The target, a PKD domain-containing protein from an unclassified Gemmatimonadota bacterium: MPRFPLPALRACTTCAVLLVGCQSPVAPVQSTATRPPAQPTQPTLSFEISGPSQIDTNGPFSWVAFAFGGSGQYQYRWDVTRQAGQQPITTSSERGLSLLVTDSDGDMVLRLTVTSGNQTRVESLAVRNCIGGCK

The starting design, a 90-residue helical minibinder: QNSDEKFAKFFDKNRKKYLKYAKKFIKYANKYKVYDEKIIKALGDVDDRKSVKKLLKMIEKLYDKYKKKKKYKKFIKAMKDLIKFLKKLV

Predicted complex (target, then binder):
Amino acid sequence: MPRFPLPALRACTTCAVLLVGCQSPVAPVQSTATRPPAQPTQPTLSFEISGPSQIDTNGPFSWVAFAFGGSGQYQYRWDVTRQAGQQPITTSSERGLSLLVTDSDGDMVLRLTVTSGNQTRVESLAVRNCIGGCK
Amino acid sequence: QNSDEKFAKFFDKNRKKYLKYAKKFIKYANKYKVYDEKIIKALGDVDDRKSVKKLLKMIEKLYDKYKKKKKYKKFIKAMKDLIKFLKKLV
Repeated sequence: MPRFPLPALRACTTCAVLLVGCQSPVAPVQSTATRPPAQPTQPTLSFEISGPSQIDTNGPFSWVAFAFGGSGQYQYRWDVTRQAGQQPITTSSERGLSLLVTDSDGDMVLRLTVTSGNQTRVESLAVRNCIGGCK
Repeated sequence: QNSDEKFAKFFDKNRKKYLKYAKKFIKYANKYKVYDEKIIKALGDVDDRKSVKKLLKMIEKLYDKYKKKKKYKKFIKAMKDLIKFLKKLV
């Protein structure tokens, strides 16, 4: 008969530590498997992108995300493309995006994905490159 | 309720005003290409009194650098307006 398959009641305390250790760093386990009452326990995640939608001169430019709601902690992902649906020419996980823009870069679309708790929001900003003038 | 909840409610009431001033700051910082990465990060980390005080000190230091430069008049005004607003929160 196994004598240690269930180590002492101290193992129950260790099991409590295992529960803490079993907390996946990415698992949002507070959600129930059935969620017919989908009431958010946190404020709705929202954010805004602040920065130019038209660029008239060469040089560095920055865009900043202002996020609110959710868990109060935010994860960011920027995807910069020349046209919607194309492969990103630049990506970033910082809250601010800085790009060096020249007349050879063309128009861009900045897509920002923000994750906070169990909420994810995606917004895009079209940026016209008018360094040689726009029509 | 507790102090954390009270501050969160107060900041939520001021969120639109904060965004207005922060966007104006970003607009002119981009126009004149004169902001740094630490200030950009601090603009979005505003969630308590300590972070508001930290941002306020950073903007005041930047304002002092530019306040006598006539070329940057609108940026100076944007910084003054943001500073005035942040002082109301602390």

The site lay mostly on the target's strands. It included aromatic F61, F66 and F68, small S50, S62 and V64, prolines P52 and P60, and charged E48, with E94 and R95 in a loop. Every structure and outcome below was a computed prediction, not a laboratory measurement. Each round changed the binder and compared it with the baseline, the best design up to then.

## Round 1: helix 1

Y18H replaced a binder tyrosine with no assignable contacts, since the starting design had no reliable placement on the target. Predicted binding was essentially unchanged, and the change was dropped. The variant could not be placed either, so it revealed little about this position.

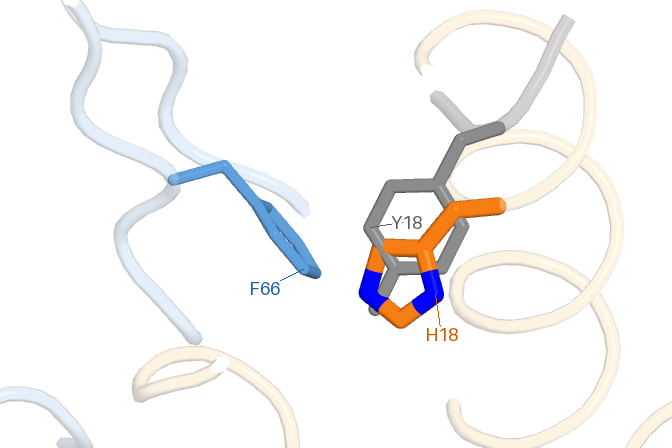
Y18H is shown near target F66, with the old side chain gray, the new one orange and target residues blue. These views use one predicted model apiece and draw its polar contacts as dashes; the text follows the consensus of the predictions, so the two can differ.

## Round 2: helix 2

K41Q altered a lysine of the still unplaced binder. It was predicted to boost binding greatly and became the baseline. Q41 lay against target E94 and hydrogen-bonded to the backbone of R95 and G96. A neutral amide can both donate and accept hydrogen bonds, and may have suited this loop better than a positive charge near R95.

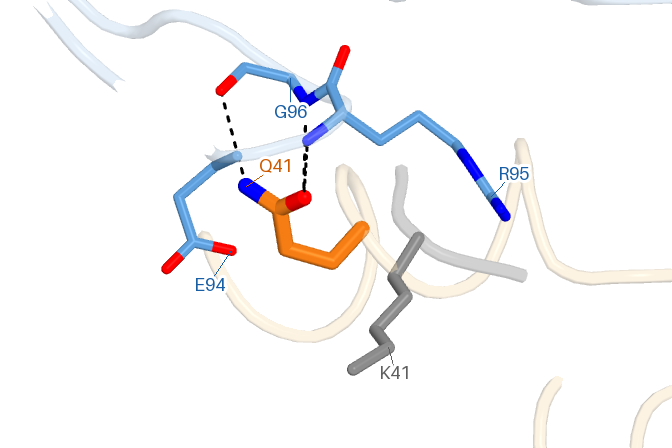
K41Q is shown with target E94, R95 and G96.

## Round 3: two loops

Y35L+D47R changed a tyrosine resting on target P60 and S98 and an aspartate with no lasting contact. The pair was predicted to bind much more tightly and was carried forward. L35 met target S62, and R47 hydrogen-bonded to the backbone of G72, while Q41 lost its contacts. The smaller leucine may have let the binder reseat, but neither change was tested alone.

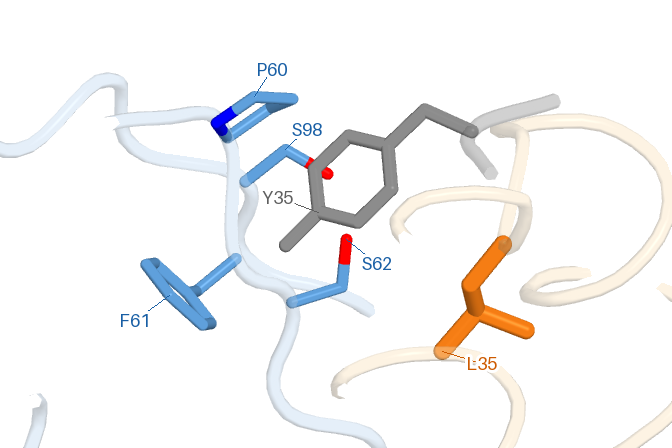
Y35L is shown with target P60, F61, S62 and S98.

## Round 4: along helix 1

Y18N+K23L replaced a ring lying on target F66 and a lysine salt-bridged to E48. Together they were predicted to diminish binding sharply, and the baseline stayed. The variant had no dependable pose. Losing aromatic packing, the charge pair or both could have been responsible.

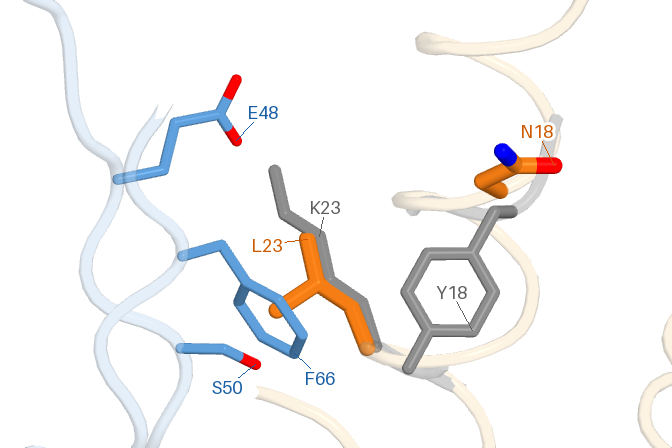
Y18N+K23L is overlaid on the earlier design's pose, with target E48, S50 and F66.

## Round 5: position 40

I40F enlarged a side chain that sat on target S62 and V64. The variant was predicted to bind more tightly and became the baseline. F40 kept both partners. Binder N30 gained target P52 and L35 moved from S62 to P60 and F61, though K33 lost a hydrogen bond to the N58 backbone. A broad ring probably covered these small strand residues better.

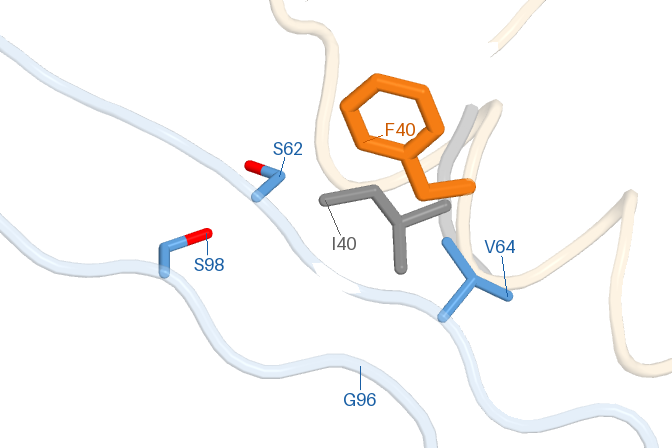
I40F is shown with target S62, V64, G96 and S98.

## Round 6: both helices and a loop

I26L+F40R+L43T+D45G altered four contacts. I26 had touched target S50, V64 and F66, F40 had covered S62 and V64, L43 had met F66, and D45 had paired with R95. Predicted binding was far weaker, and the set was rejected. No clear pose remained, plausibly because charged and polar groups had replaced part of the nonpolar center.

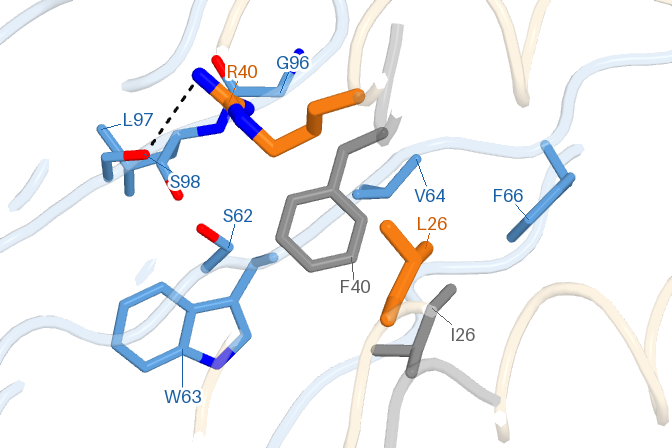
F40R and I26L are shown with target residues including S62, V64 and F66.

## Round 7: center and edges

F11I+I26N+F40Y+D45Q changed a ring that grazed target F68, the two residues flanking V64, and the partner of R95. These changes were predicted to diminish binding greatly and were not kept. I11 had no stable contact, N26 hydrogen-bonded to target S50, Y40 kept only V64, and Q45 bonded to the G72 backbone. Binder N30 also left P52. The new hydrogen bonds apparently did not repay the lost packing and salt bridge.

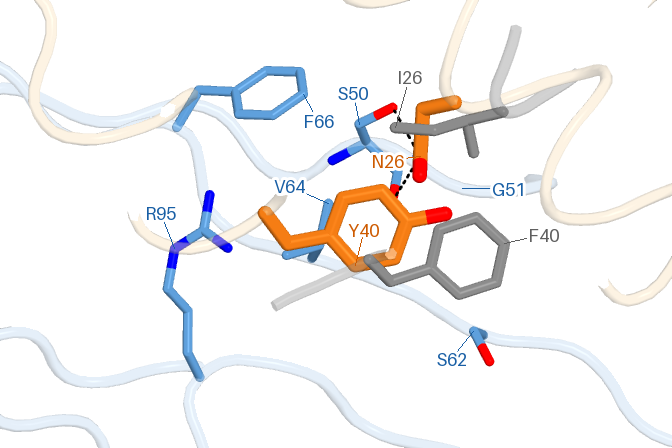
I26N and F40Y are shown with target residues including S50, S62, V64 and F66.

## Round 8: the start of helix 2

L35Y+E37D restored tyrosine where leucine lay on target P60 and F61, and shortened a glutamate with no regular partner. The variant was predicted to bind far more weakly and was discarded. Y35 kept both contacts and bonded to the P60 backbone, while D37 bonded to target S98. Binder K33 traded P60 packing for a bond to the N58 backbone, and N30 lost P52. The larger ring may have displaced its neighbors, though D37 could also have contributed.

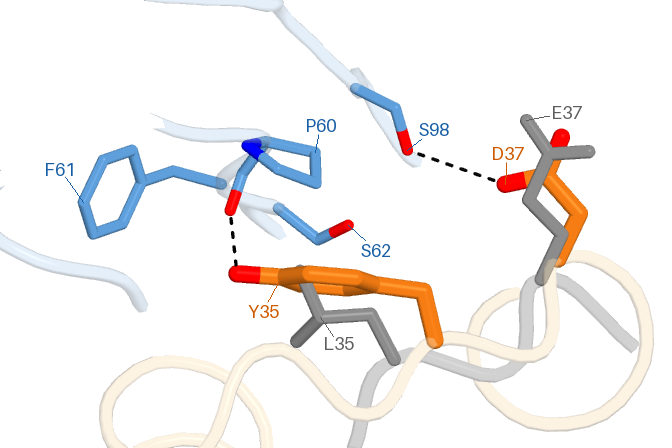
L35Y+E37D is shown with target P60, F61, S62 and S98.

## Round 9: helix 4

F85V shrank a binder residue with no persistent target contact. Predicted binding stayed about level, so F85 remained. The valine was also out of contact, consistent with a position away from the interface.

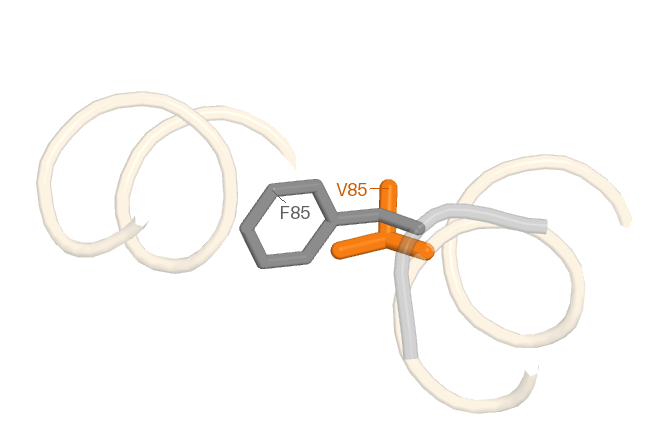
F85V is shown, with no target residue close enough to be drawn.

## Round 10: across the binding face

Y18L+K33L+F40Q+G44A removed the rings on target F66 and on S62 and V64. It also replaced a lysine that bonded to T57 and lay along G59, P60 and F61, and a glycine whose backbone bonded to R95. The set was predicted to diminish binding severely and was dropped. The binder lost its defined placement, probably because several anchors changed at once.

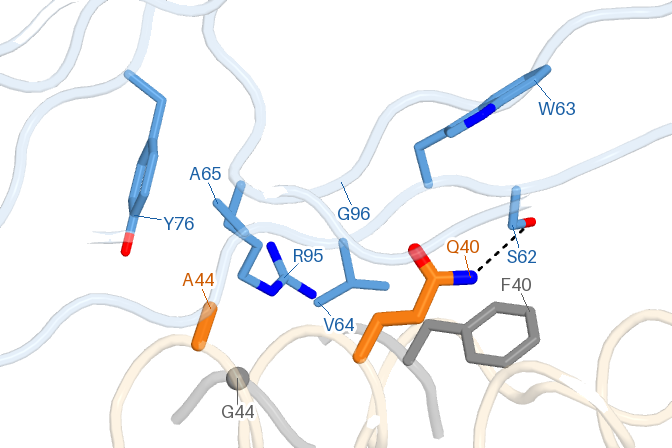
F40Q and G44A are shown with target residues including S62, V64, A65 and R95.

## Round 11: position 36

D36L replaced a binder loop aspartate that had no consistent target contact. It was predicted to bind more weakly, leaving the baseline in place. L36 found no partner either, yet binder Y18, N30 and L35 lost target F66, P52 and F61, respectively, while K33 gained a bond to the N58 backbone. Aspartate often caps the start of a helix, so the effect may have come through the binder's own shape.

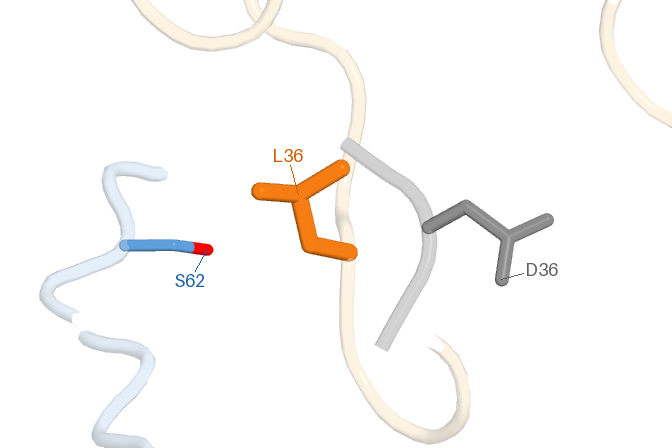
D36L is shown with target S62.

## Round 12: position 19

L19H changed a leucine that spanned target F66 and F68. This was predicted to diminish binding, and leucine was retained. H19 reached only F66, and binder L43 lost its contact with that ring. The more polar histidine probably fitted the aromatic patch less well.

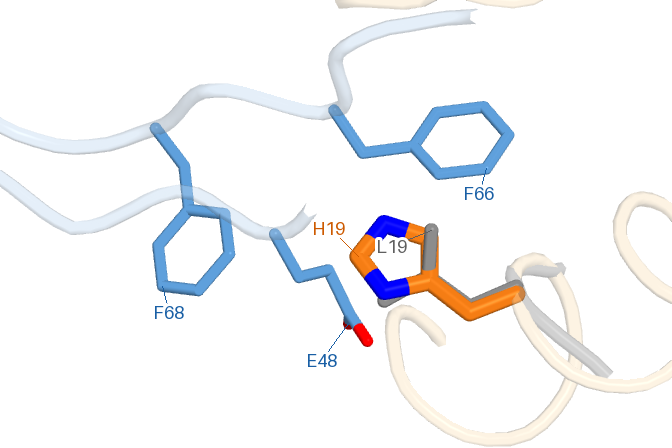
L19H is shown with target E48, F66 and F68.

## Round 13: surface charges

R15K+E37R+A42R+D45N changed an arginine on target F68, two helix 2 residues without steady partners, and the aspartate paired with R95. The combination was predicted to boost binding and became the baseline. K15 stayed on F68, R37 formed a salt bridge with target E94, and R42 made no lasting contact. N45 lay against R95 and hydrogen-bonded to it, and the backbone of binder Q41 bonded to R95 too. Reversing the charge near E94 was a plausible contributor, but was not isolated.

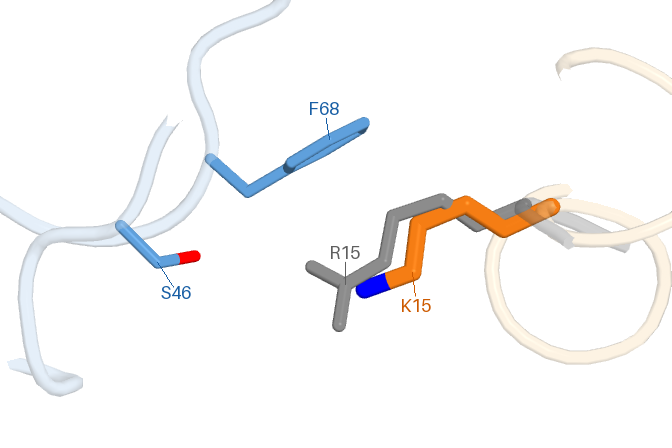
R15K is shown with target S46 and F68.

## Round 14: amides and their neighbors

N30L+L35M+Q41N+G44N began from N30, which touched target P52 and F61 and bonded to the S62 backbone, and L35, on P60 and F61. Q41 had bonded to E94 and R95, and G44 had skimmed V64, A65, F66 and R95. Much weaker binding was predicted, and none of the changes was kept. No convincing pose emerged. Leucine could not supply N30's side-chain hydrogen bond, and a side chain at 44 may have crowded the target.

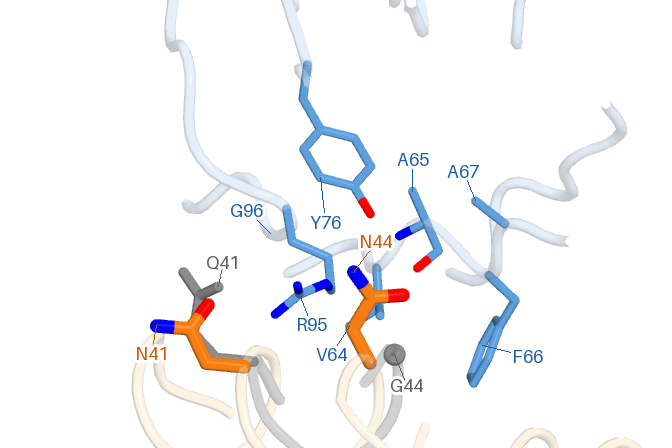
G44N and Q41N are overlaid on the earlier design's pose, with target residues including V64, A65, F66 and R95.

## Round 15: four contact positions

K15R+L35R+F40I+Q41F altered the binder's contacts with target F68, with P60 and F61, with S62 and V64, and with E94 and R95, in that order. The variant was predicted to bind much more weakly and was set aside. R15 and I40 kept the same partners, R35 held only P60, and F41 had none. Binder N30 lost P52 and N45 its bond to R95, while K33 bonded to the N58 backbone. Reversing the favorable I40F and giving up polar contacts at 41 probably both hurt.

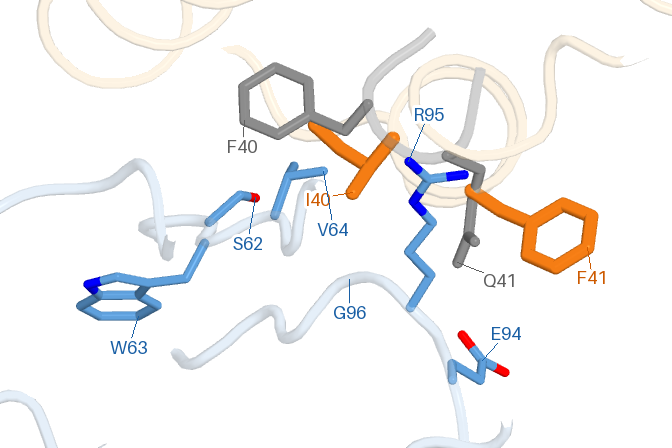
Q41F and F40I are shown with target residues including S62, V64, E94 and R95.

## Round 16: two basic residues

K33E+R37Y replaced the lysine running along target T57 and G59 to F61, and the arginine paired with E94. The pair was predicted to diminish binding greatly, so both original residues stayed. The variant could not be placed reliably. Glutamate offered less reach and no comparable hydrogen-bond donor, and tyrosine could not form the salt bridge, so either may have mattered.

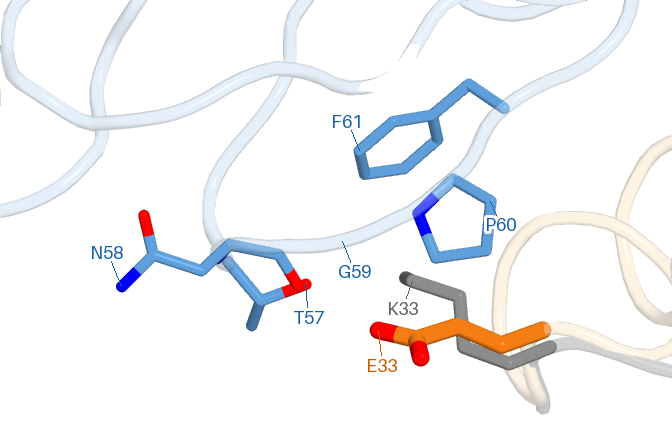
K33E is overlaid on the earlier design's pose, with target T57, N58, G59, P60 and F61.

## Round 17: along helix 2

L35I+F40G+Q41Y+G44R changed the leucine on target P60 and F61, the ring on S62 and V64, the glutamine at E94 and R95, and the glycine close to the strand. Predicted binding fell steeply, and the set was rejected. Again there was no trustworthy pose. Likely causes included a cavity at binder position 40 and excess bulk at 44, next to positively charged target R95.

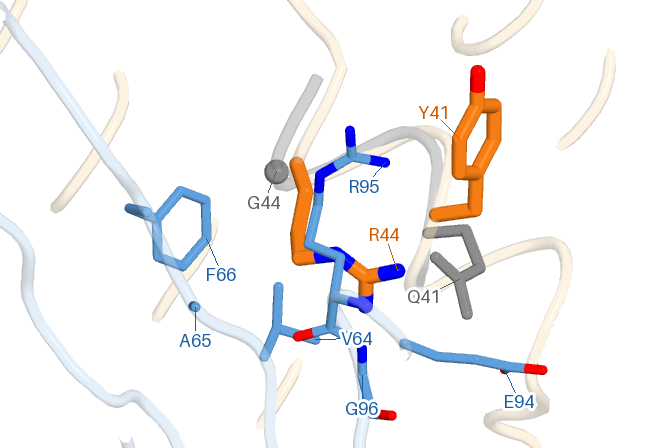
G44R and Q41Y are shown on the earlier design's pose, with target residues including V64, F66, E94 and R95.

## Round 18: packing and charge

I26A+R37K+L43F+N45D altered I26 on target S50, V64 and F66, R37 at E94, L43 on F66, and N45 at R95. The variant was predicted to bind far more weakly and was not adopted. Its placement was unresolved. Shrinking one neighbor of target F66 while enlarging another may have spoiled the fit.

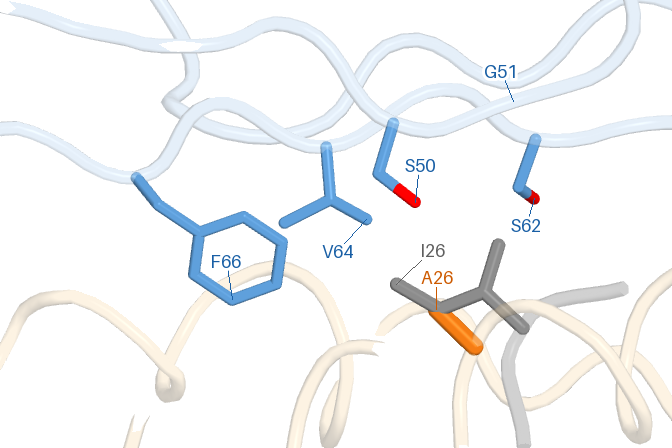
I26A is shown with target residues including S50, V64 and F66.

## Round 19: position 37

R37K alone changed the arginine salt-bridged to target E94. Predicted binding was about the same, and R37 was kept. Lysine preserved the bridge, suggesting that either positive side chain served, and that round 18's loss came mainly from its other changes.

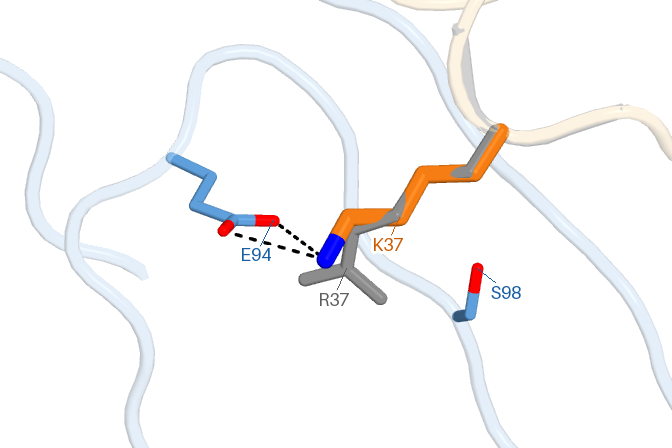
R37K is shown with target E94 and S98.

## The resulting design

The best design came from round 13 and carried R15K+Y35L+E37R+I40F+K41Q+A42R+D45N+D47R. It had a well-defined modelled interface and was predicted to bind far more tightly than the start.

Its sequence: QNSDEKFAKFFDKNKKKYLKYAKKFIKYANKYKVLDRKIFQRLGNVRDRKSVKKLLKMIEKLYDKYKKKKKYKKFIKAMKDLIKFLKKLV

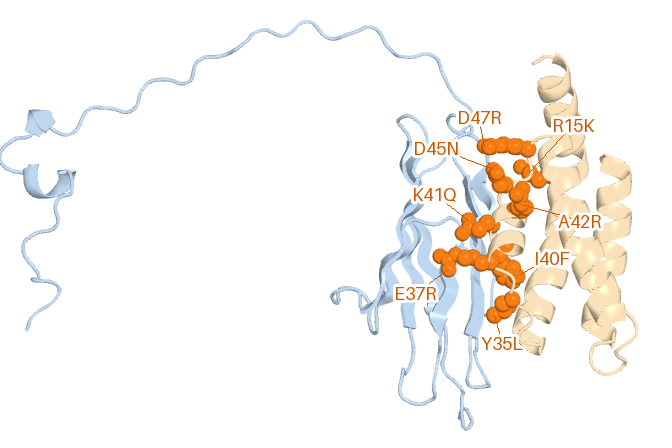
The final complex is shown with the target pale blue, the binder pale orange and side chains that differ from the start as orange spheres.

The predictions favored a nonpolar center over target V64, F66 and F68, supplied by binder Y18, L19, A22, I26, F40 and L43, with K15 at the edge. Single changes supported leucine over histidine at 19 and phenylalanine over isoleucine at 40. Toward target P52 and the stretch from T57 to S62, the best design used N30's amide, K33's long chain and a leucine at 35.

Around this center, the predictions favored matched polar partners: binder K23 for target E48, arginine or lysine at 37 for E94, and the amides Q41 and N45 for the E94–R95 loop. They argued against polar replacements in the center, added bulk at G44, and leucine in place of D36, even though that aspartate had no steady target contact. Apart from positions 19, 36, 37, 40 and 41, these preferences rested on modelled contacts and combined changes, and were therefore less certain.